# A nanobody against a DUF7674 family protein

The starting design is a nanobody (VHH) set against a DUF7674 family protein from Rhodocyclales, possibly a single domain of it. All structures and binding effects here are computed, not measured in a laboratory.

Target sequence: MQTNAEFFRDARSKFPSLTEKADFHHLKYWGETPSEEQDSYSWFESVARALNSEMKREAYVKETRDFFAYVATILGNSSTEVQNCIDVAFVENLFWEVSPTKAGPYWALLPKSLQELYVDFHHRTPL

Starting nanobody: QVQLQESGGGLVQAGGSLRLSCKASGITVSTNIMTWYRQAPGKERELVALITTDGNTQTVDSVKGRFTISRDNVQNTVYLEMNNLKPEDTAVYYCNALGVYTDDRYWGQGTQVTVSS

In silico complex, binder last:
Amino acid sequence: MQTNAEFFRDARSKFPSLTEKADFHHLKYWGETPSEEQDSYSWFESVARALNSEMKREAYVKETRDFFAYVATILGNSSTEVQNCIDVAFVENLFWEVSPTKAGPYWALLPKSLQELYVDFHHRTPL
Amino acid sequence: QVQLQESGGGLVQAGGSLRLSCKASGITVSTNIMTWYRQAPGKERELVALITTDGNTQTVDSVKGRFTISRDNVQNTVYLEMNNLKPEDTAVYYCNALGVYTDDRYWGQGTQVTVSS
Repeated sequence: MQTNAEFFRDARSKFPSLTEKADFHHLKYWGETPSEEQDSYSWFESVARALNSEMKREAYVKETRDFFAYVATILGNSSTEVQNCIDVAFVENLFWEVSPTKAGPYWALLPKSLQELYVDFHHRTPL
Repeated sequence: QVQLQESGGGLVQAGGSLRLSCKASGITVSTNIMTWYRQAPGKERELVALITTDGNTQTVDSVKGRFTISRDNVQNTVYLEMNNLKPEDTAVYYCNALGVYTDDRYWGQGTQVTVSS
């Protein structure tokens, strides 16, 4: 995975249900539907917002697990550009305003490589 | 039919110990995230400890070093060993199973733990 545009296309193709949720949050926050040319980085912030919303509802566990595994695979096989997008746009924004009680099972499903990125930035777990 | 049955609760003095058990039927504890939650009167339910399918454990800071979650796959049972109990640990303790491949969630009926000062 070499570019954020490539990552954007691949994620949307493989996770259509999550894409619908992320696009809703993207439109709500940014006022526009995402485009590959302008929003390939910021859309992954919108993905994190969508998942945080599902965590607050204690829902979407299987799809969240599958997406976490996918992102961890991309992290291990990608350019510095894509790695930075995963770290800063996605992982940094996970668990925002999610209580420790609701975050627990999703944190347990987050692969160690992504947990390390989270802890390196936040200096704590979301528990 | 899935059932989670907690036991081992009761009244104990501060500084004491209890071991809670959660016996599962209809599911396998090793293929679920198994979690202990607690709820005190007038408070929201809170996570206490969990054990993953791989056997990794996590505990919340307020009980770290005092509570230990463990699993016996042969008995299909999860335990919460609670040491150095404090009055603030008084709550109903619930066992929960979460299927990581199914989104299914199952709850036990709870067991009361009361810690007197």

Residues are numbered sequentially along each chain, not by an antibody scheme. The binder's framework residues Tyr37 and Leu47 meet target Thr101. From CDR1 and CDR2, Ile33, Leu50 and Thr52 cover a helical stretch containing target Gly104, Ala108 and Leu109. CDR3 reaches target Pro105 and a second patch at Val61, Lys62 and Arg65.

Each variant is built on, and compared with, the best design so far, called the template. Edits always name binder residues.

## CDR3 and the adjoining surface

Can you tell whether Asp103Leu, in CDR3, improves predicted affinity? No, predicted affinity drops. The aspartate hydrogen-bonds to the backbone of target Val61 and Lys62. Leucine keeps touching both and adds target Arg65 and Leu109, but its side chain cannot form those bonds. The extra packing apparently fails to compensate, even with the repulsion from target Glu63 removed.

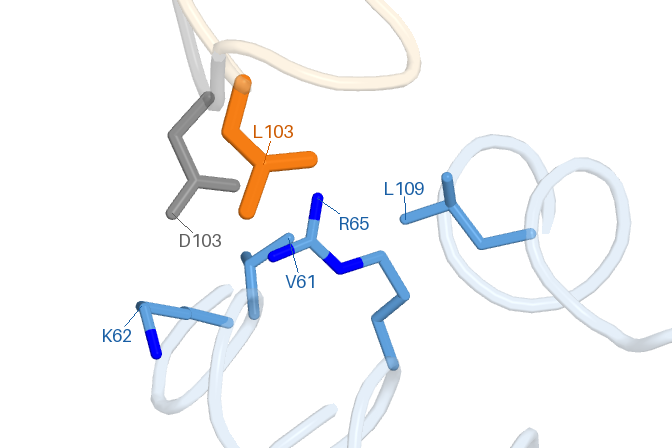
Asp103Leu by target Val61, Lys62, Arg65 and Leu109, with the old binder laid onto the new pose, the old side chain gray, the new one orange and target residues blue. These views use one predicted model apiece and draw its polar contacts as dashes; a bond that most other predictions lack is treated as absent in the text.

What's the binding verdict on Leu50Ser in CDR2 with Asp103Glu? Unfavorable: weaker predicted binding. Serine only grazes target Ala108, where leucine packs on both it and Gly104. Glutamate bonds to the backbone of target Tyr60 and Val61 but stays near the like-charged Glu63. Binder Leu47 also loses target Thr101. Either edit could be responsible.

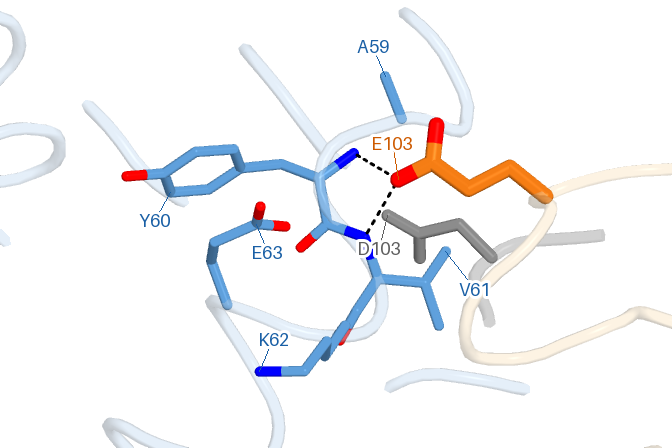
Asp103Glu with target Ala59, Tyr60, Val61, Lys62 and Glu63.

Is the CDR3 variant Leu98Trp a poorer binder than the template? No, it is predicted to be a better one, and it becomes the template. Leucine touches target Val61 and Pro105; tryptophan keeps both and adds Glu58, Ala59 and Tyr106. Its broad ring probably fills space between the two patches. Binder Arg45 also gains a salt bridge to target Glu58.

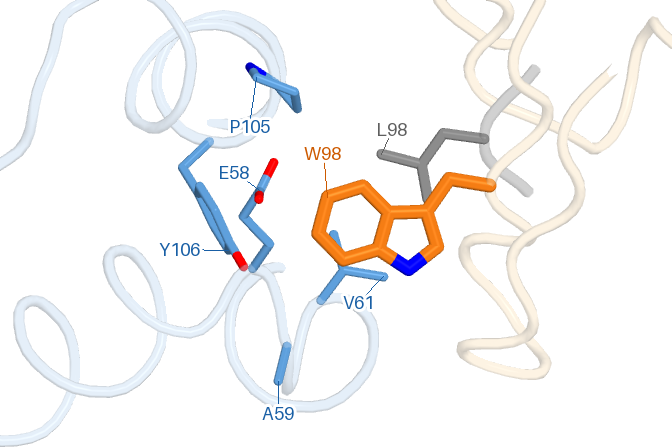
Leu98Trp with target Glu58, Ala59, Val61, Pro105 and Tyr106.

Does Leu50Ile, together with Gly99Leu and Arg105Ala in CDR3, improve affinity? No, predicted affinity drops sharply, and the modelled pose is unreliable. In the template, Leu50 covers target Pro105 and Ala108, Gly99 skims target Val61, and Arg105 pairs with target Glu58. Losing that charge or stiffening the loop could matter, but the new contacts cannot be read.

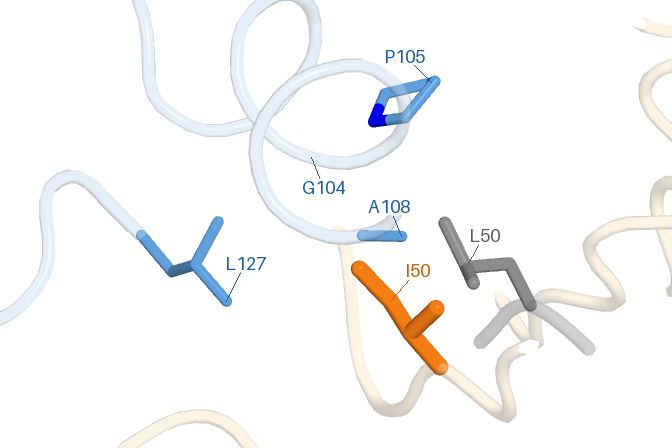
Leu50Ile with target Gly104, Pro105, Ala108 and Leu127.

What's the verdict on Ile33Val in CDR1 with Val100Gln and Asp103Tyr in CDR3? Unfavorable: much weaker predicted binding, with no trustworthy placement on the target. The edits alter the residues that pack on target Leu109 and Arg65 and bond to the backbone of Tyr60 and Val61. No single edit can be blamed.

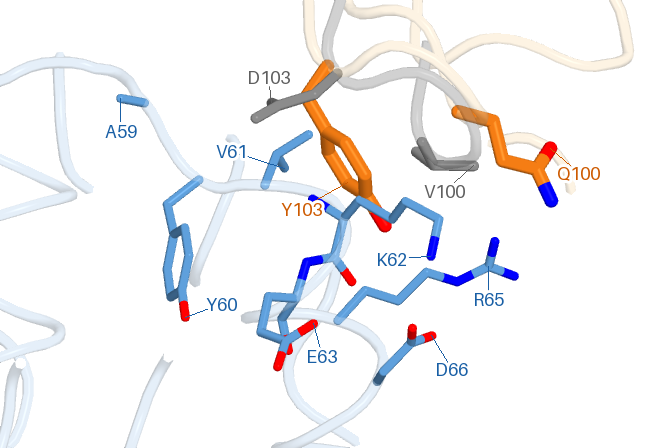
Asp103Tyr and Val100Gln laid onto the earlier design's pose, near target Tyr60, Val61, Lys62, Glu63 and Arg65.

Is Thr102Gln, in CDR3, a poorer binder than the template? Yes, a far poorer one by prediction. Threonine only brushes target Lys62, and glutamine makes no lasting contact. Binder Leu47 and Leu50 both lose target Pro105. The local contacts do not explain so large a fall; the branched threonine may help shape the loop.

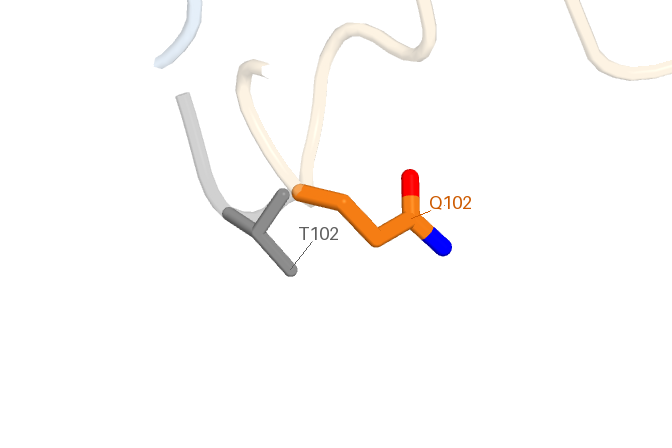
Thr102Gln, with no target residue close enough to be drawn.

## CDR2 and the flanks of CDR3

Do Asp54Leu and Gln58Glu in CDR2, with Tyr101Ser in CDR3, improve affinity? No, predicted affinity is about steady. Position 54 stays clear of the target, and position 101 remains marginal. Glutamate trades glutamine's bond to the target Gly104 backbone for one to Trp107, while keeping Leu127. This may be a roughly even exchange.

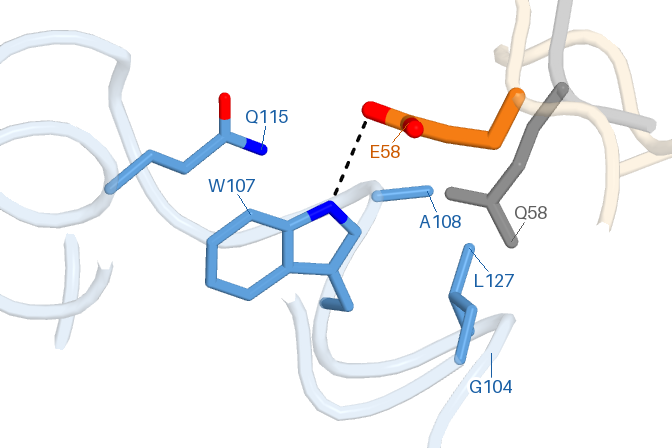
Gln58Glu with target Gly104, Trp107, Ala108, Gln115 and Leu127.

What's the binding verdict on Arg105Ser in CDR3? Unfavorable: weaker predicted binding. Arginine forms a salt bridge with target Glu58, whereas short, neutral serine makes no persistent contact. Nothing else changes appreciably, so the loss of this long, positive side chain's contact is the likely cause.

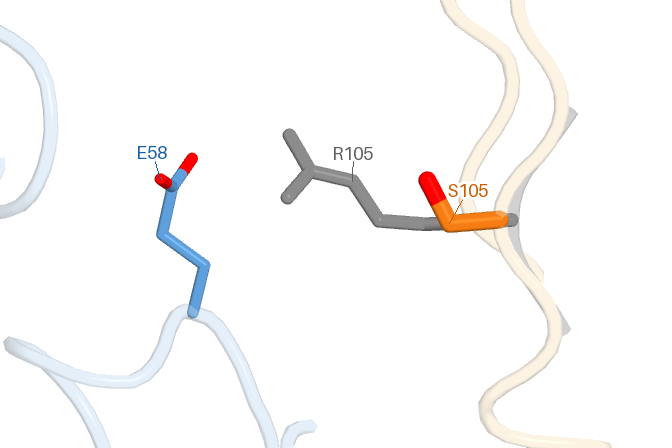
Arg105Ser with target Glu58.

Is Thr52Leu, in CDR2, a poorer binder than the template? No, it is predicted to be about equivalent. Threonine rests on target Ala108, and leucine extends to Leu109. The site seems to tolerate added hydrophobic bulk without rewarding it.

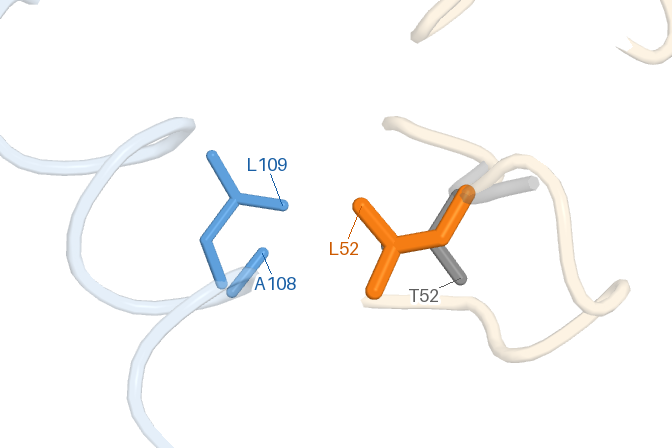
Thr52Leu with target Ala108 and Leu109.

Can you tell whether Gln58Tyr with Val100Tyr improves affinity? No, predicted affinity drops steeply. Tyr58 gives up the bond to target Gly104, but packs on Trp107, Ala108 and Leu127 and bonds to Gln115. Tyr100 adds target Lys62 to Arg65. Elsewhere, binder Arg45 loses its salt bridge and Leu47 leaves target Pro105. The two rings may unsettle the overall fit, though their effects cannot be separated.

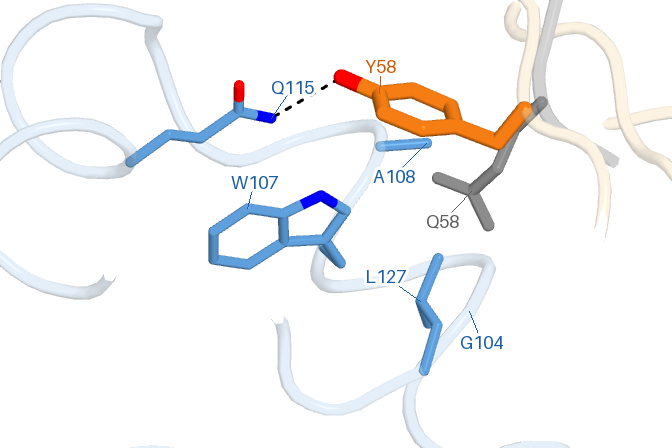
Gln58Tyr with target Gly104, Trp107, Ala108, Gln115 and Leu127.

What's the verdict on Tyr101Arg? Indifferent: no real change in predicted binding. Tyrosine lies at the fringe of target Lys62 and Arg65, and arginine only skims Lys62. Such slight contact probably explains why a positive charge is tolerated near these basic residues.

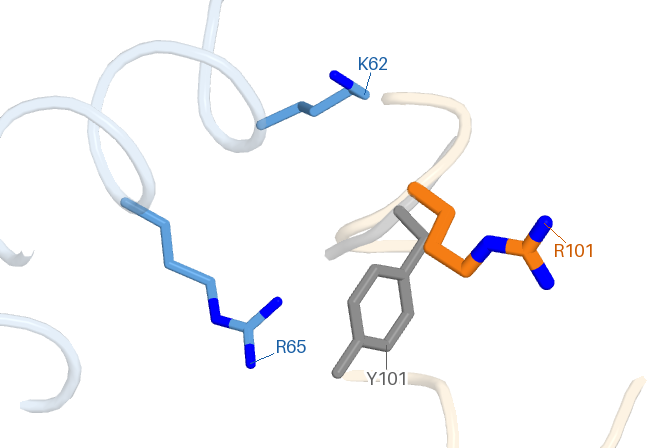
Tyr101Arg with target Lys62 and Arg65.

Is Leu50Ile alone a poorer binder than the template? Yes, it is predicted to be poorer. Isoleucine keeps target Pro105 and Ala108 and adds Gly104. However, binder Leu47 loses target Gly104 and Pro105, and binder Gln58 switches its bond from target Gly104 to Trp107. Similar shifts occur without a penalty in other variants, so the contacts leave the cause unclear.

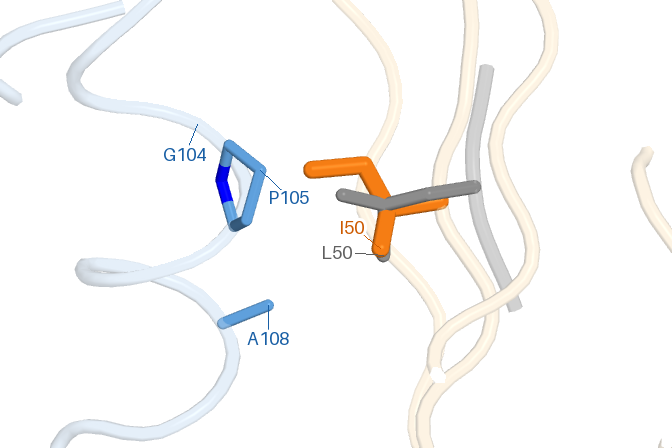
Leu50Ile with target Gly104, Pro105 and Ala108.

## The Gly104–Lys112 stretch of the target and the CDR3 patch

Does Thr52Ser with Gln58Glu improve affinity? No, predicted affinity holds about steady. Serine, lacking threonine's methyl group, has only glancing contact with target Ala108. Glutamate again bonds to target Trp107 in place of Gly104. The contacts seem to be rearranged with little net effect.

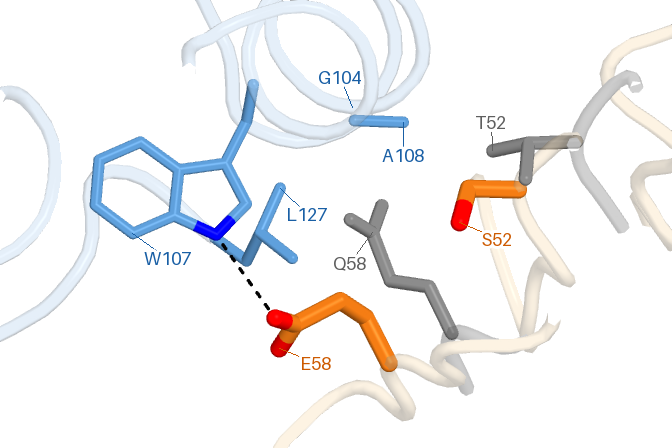
Gln58Glu and Thr52Ser with target Gly104, Trp107, Ala108 and Leu127.

What's the binding verdict on Leu50Val, Gln58Glu and Tyr101Ser? Favorable: stronger predicted binding, and all three edits enter the template. Valine covers target Gly104 as well as Pro105 and Ala108. Glutamate now bonds to target Trp107 and Gln115 and forms a salt bridge with Lys112, while Ser101 stays peripheral. The edits at 58 and 101 gave no gain alongside Asp54Leu. The smaller valine may let glutamate settle better, but it is never tested alone.

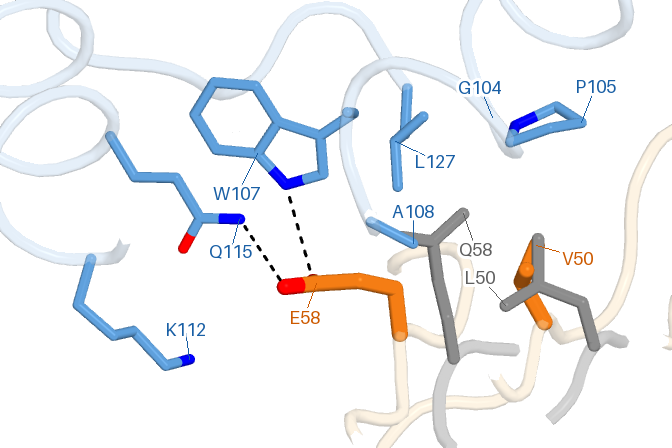
Gln58Glu and Leu50Val with target Gly104, Pro105, Trp107, Ala108, Lys112 and Gln115.

Is Asp54Leu with Asp103Gly a poorer binder than the template? Yes, the prediction is poorer. Position 54 makes no stable contact either way. Glycine removes the aspartate's light touch on target Ala59, Tyr60 and Val61, and binder Val50 loses target Gly104. A more flexible CDR3 could be the cost, although the edits are not separated.

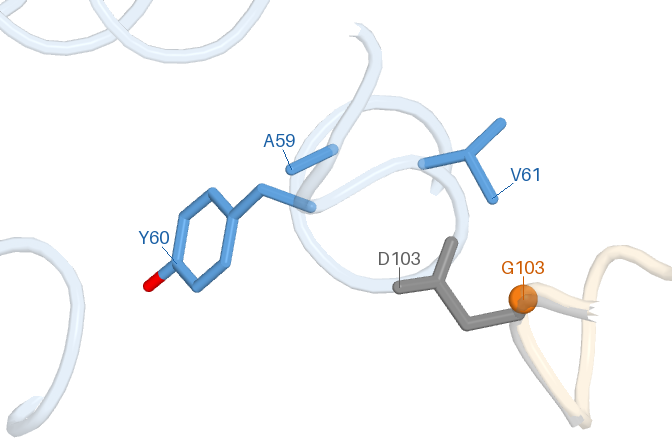
Asp103Gly with target Ala59, Tyr60 and Val61.

Does Thr52Ser with Asp54Leu improve affinity? Yes, predicted affinity improves, and this becomes the template. Serine keeps threonine's packing on target Ala108 and Leu109 and adds a bond to the Ala108 backbone. Leucine reaches the nonpolar target Leu109 and Pro111, which aspartate does not. Binder Asn56 also bonds to the target Ala108 backbone. Neither edit brought a gain in earlier combinations, so they may cooperate, with the small serine letting the loop approach.

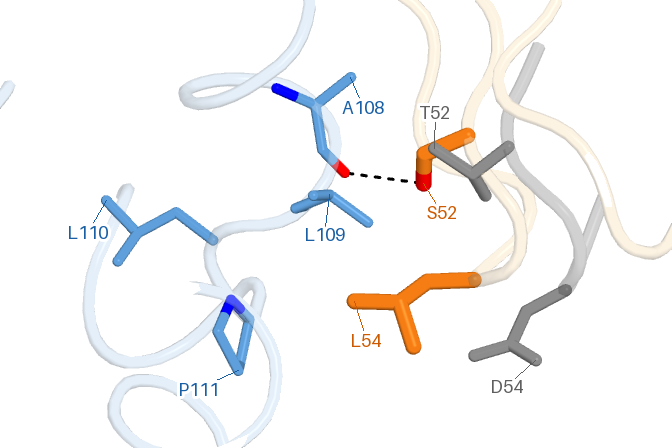
Thr52Ser and Asp54Leu with target Ala108, Leu109, Leu110 and Pro111.

What's the verdict on Thr35Ile in CDR1, Thr59Ile in CDR2 and Asp103Glu? Unfavorable: weaker predicted binding. Ile35 firms up a faint contact with target Pro105, Ile59 loses one with target Leu127, and Glu103 packs on target Val61 and Lys62, where aspartate only grazes Val61. Meanwhile, binder Leu47 and Val50 lose target Gly104. The added bulk may displace neighboring packing, but no edit is isolated.

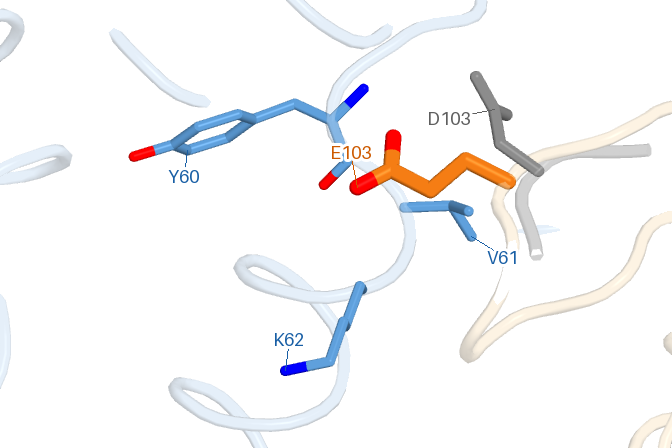
Asp103Glu with target Tyr60, Val61 and Lys62.

Is the variant with Ser52Lys, Leu54Gly and Ser101Tyr a poorer binder than the template? Yes, it is predicted to be far poorer. Lysine keeps target Ala108 but loses the backbone bond and Leu109. Glycine gives up target Leu109 and Pro111, while position 101 remains marginal. Undoing the CDR2 fit is the likeliest explanation.

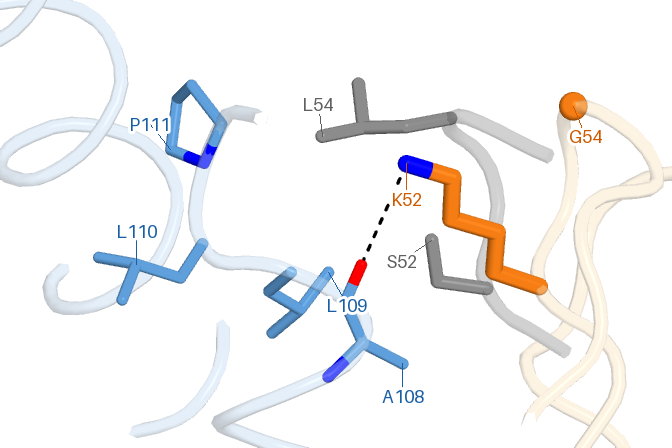
Ser52Lys and Leu54Gly with target Ala108, Leu109, Leu110 and Pro111.

## What the target wants

The best design carries Leu50Val, Thr52Ser, Asp54Leu, Gln58Glu, Leu98Trp and Tyr101Ser. It is predicted to bind far better than the start, with a confidently modelled interface.

Final nanobody: QVQLQESGGGLVQAGGSLRLSCKASGITVSTNIMTWYRQAPGKERELVAVISTLGNTETVDSVKGRFTISRDNVQNTVYLEMNNLKPEDTAVYYCNAWGVSTDDRYWGQGTQVTVSS

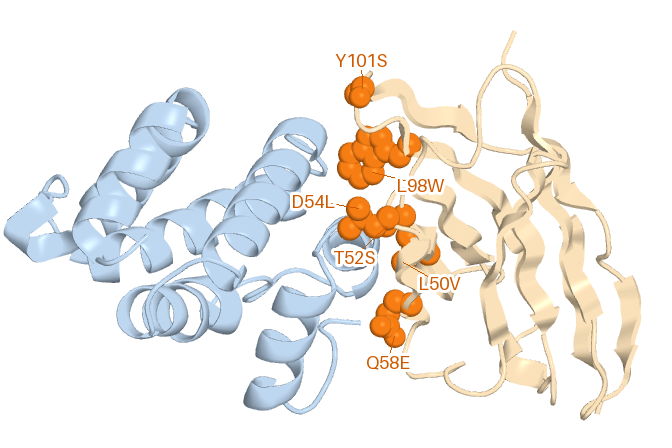
The whole final complex, with the target pale blue, the binder pale orange and side chains that differ from the start as orange spheres.

The predictions favor a large aromatic at binder position 98, spanning target Val61, Pro105 and Tyr106; this is the only gain traced to a single edit. Along the helix, they favor a CDR2 combination: compact, nonpolar Val50 over target Gly104 and Ala108, small Ser52 bonding to the backbone, hydrophobic Leu54 on target Leu109 and Pro111, and Glu58 accepting a hydrogen bond from target Trp107. Binder Ile33, Tyr37, Leu47 and Asn56 support this face, and Asp61 pairs with target Arg124.

In CDR3, the predictions favor keeping Thr102, Asp103 and Arg105, the last reaching target Glu58. Val100 packs on target Val61, Lys62 and Arg65, while position 101 tolerates varied side chains. The predictions disfavor isoleucine at 50, paired tyrosines at 58 and 100, and lysine at 52 with glycine at 54. Above all, they discourage adding bulk merely to touch more of the target, since several variants gain local contacts yet fare worse.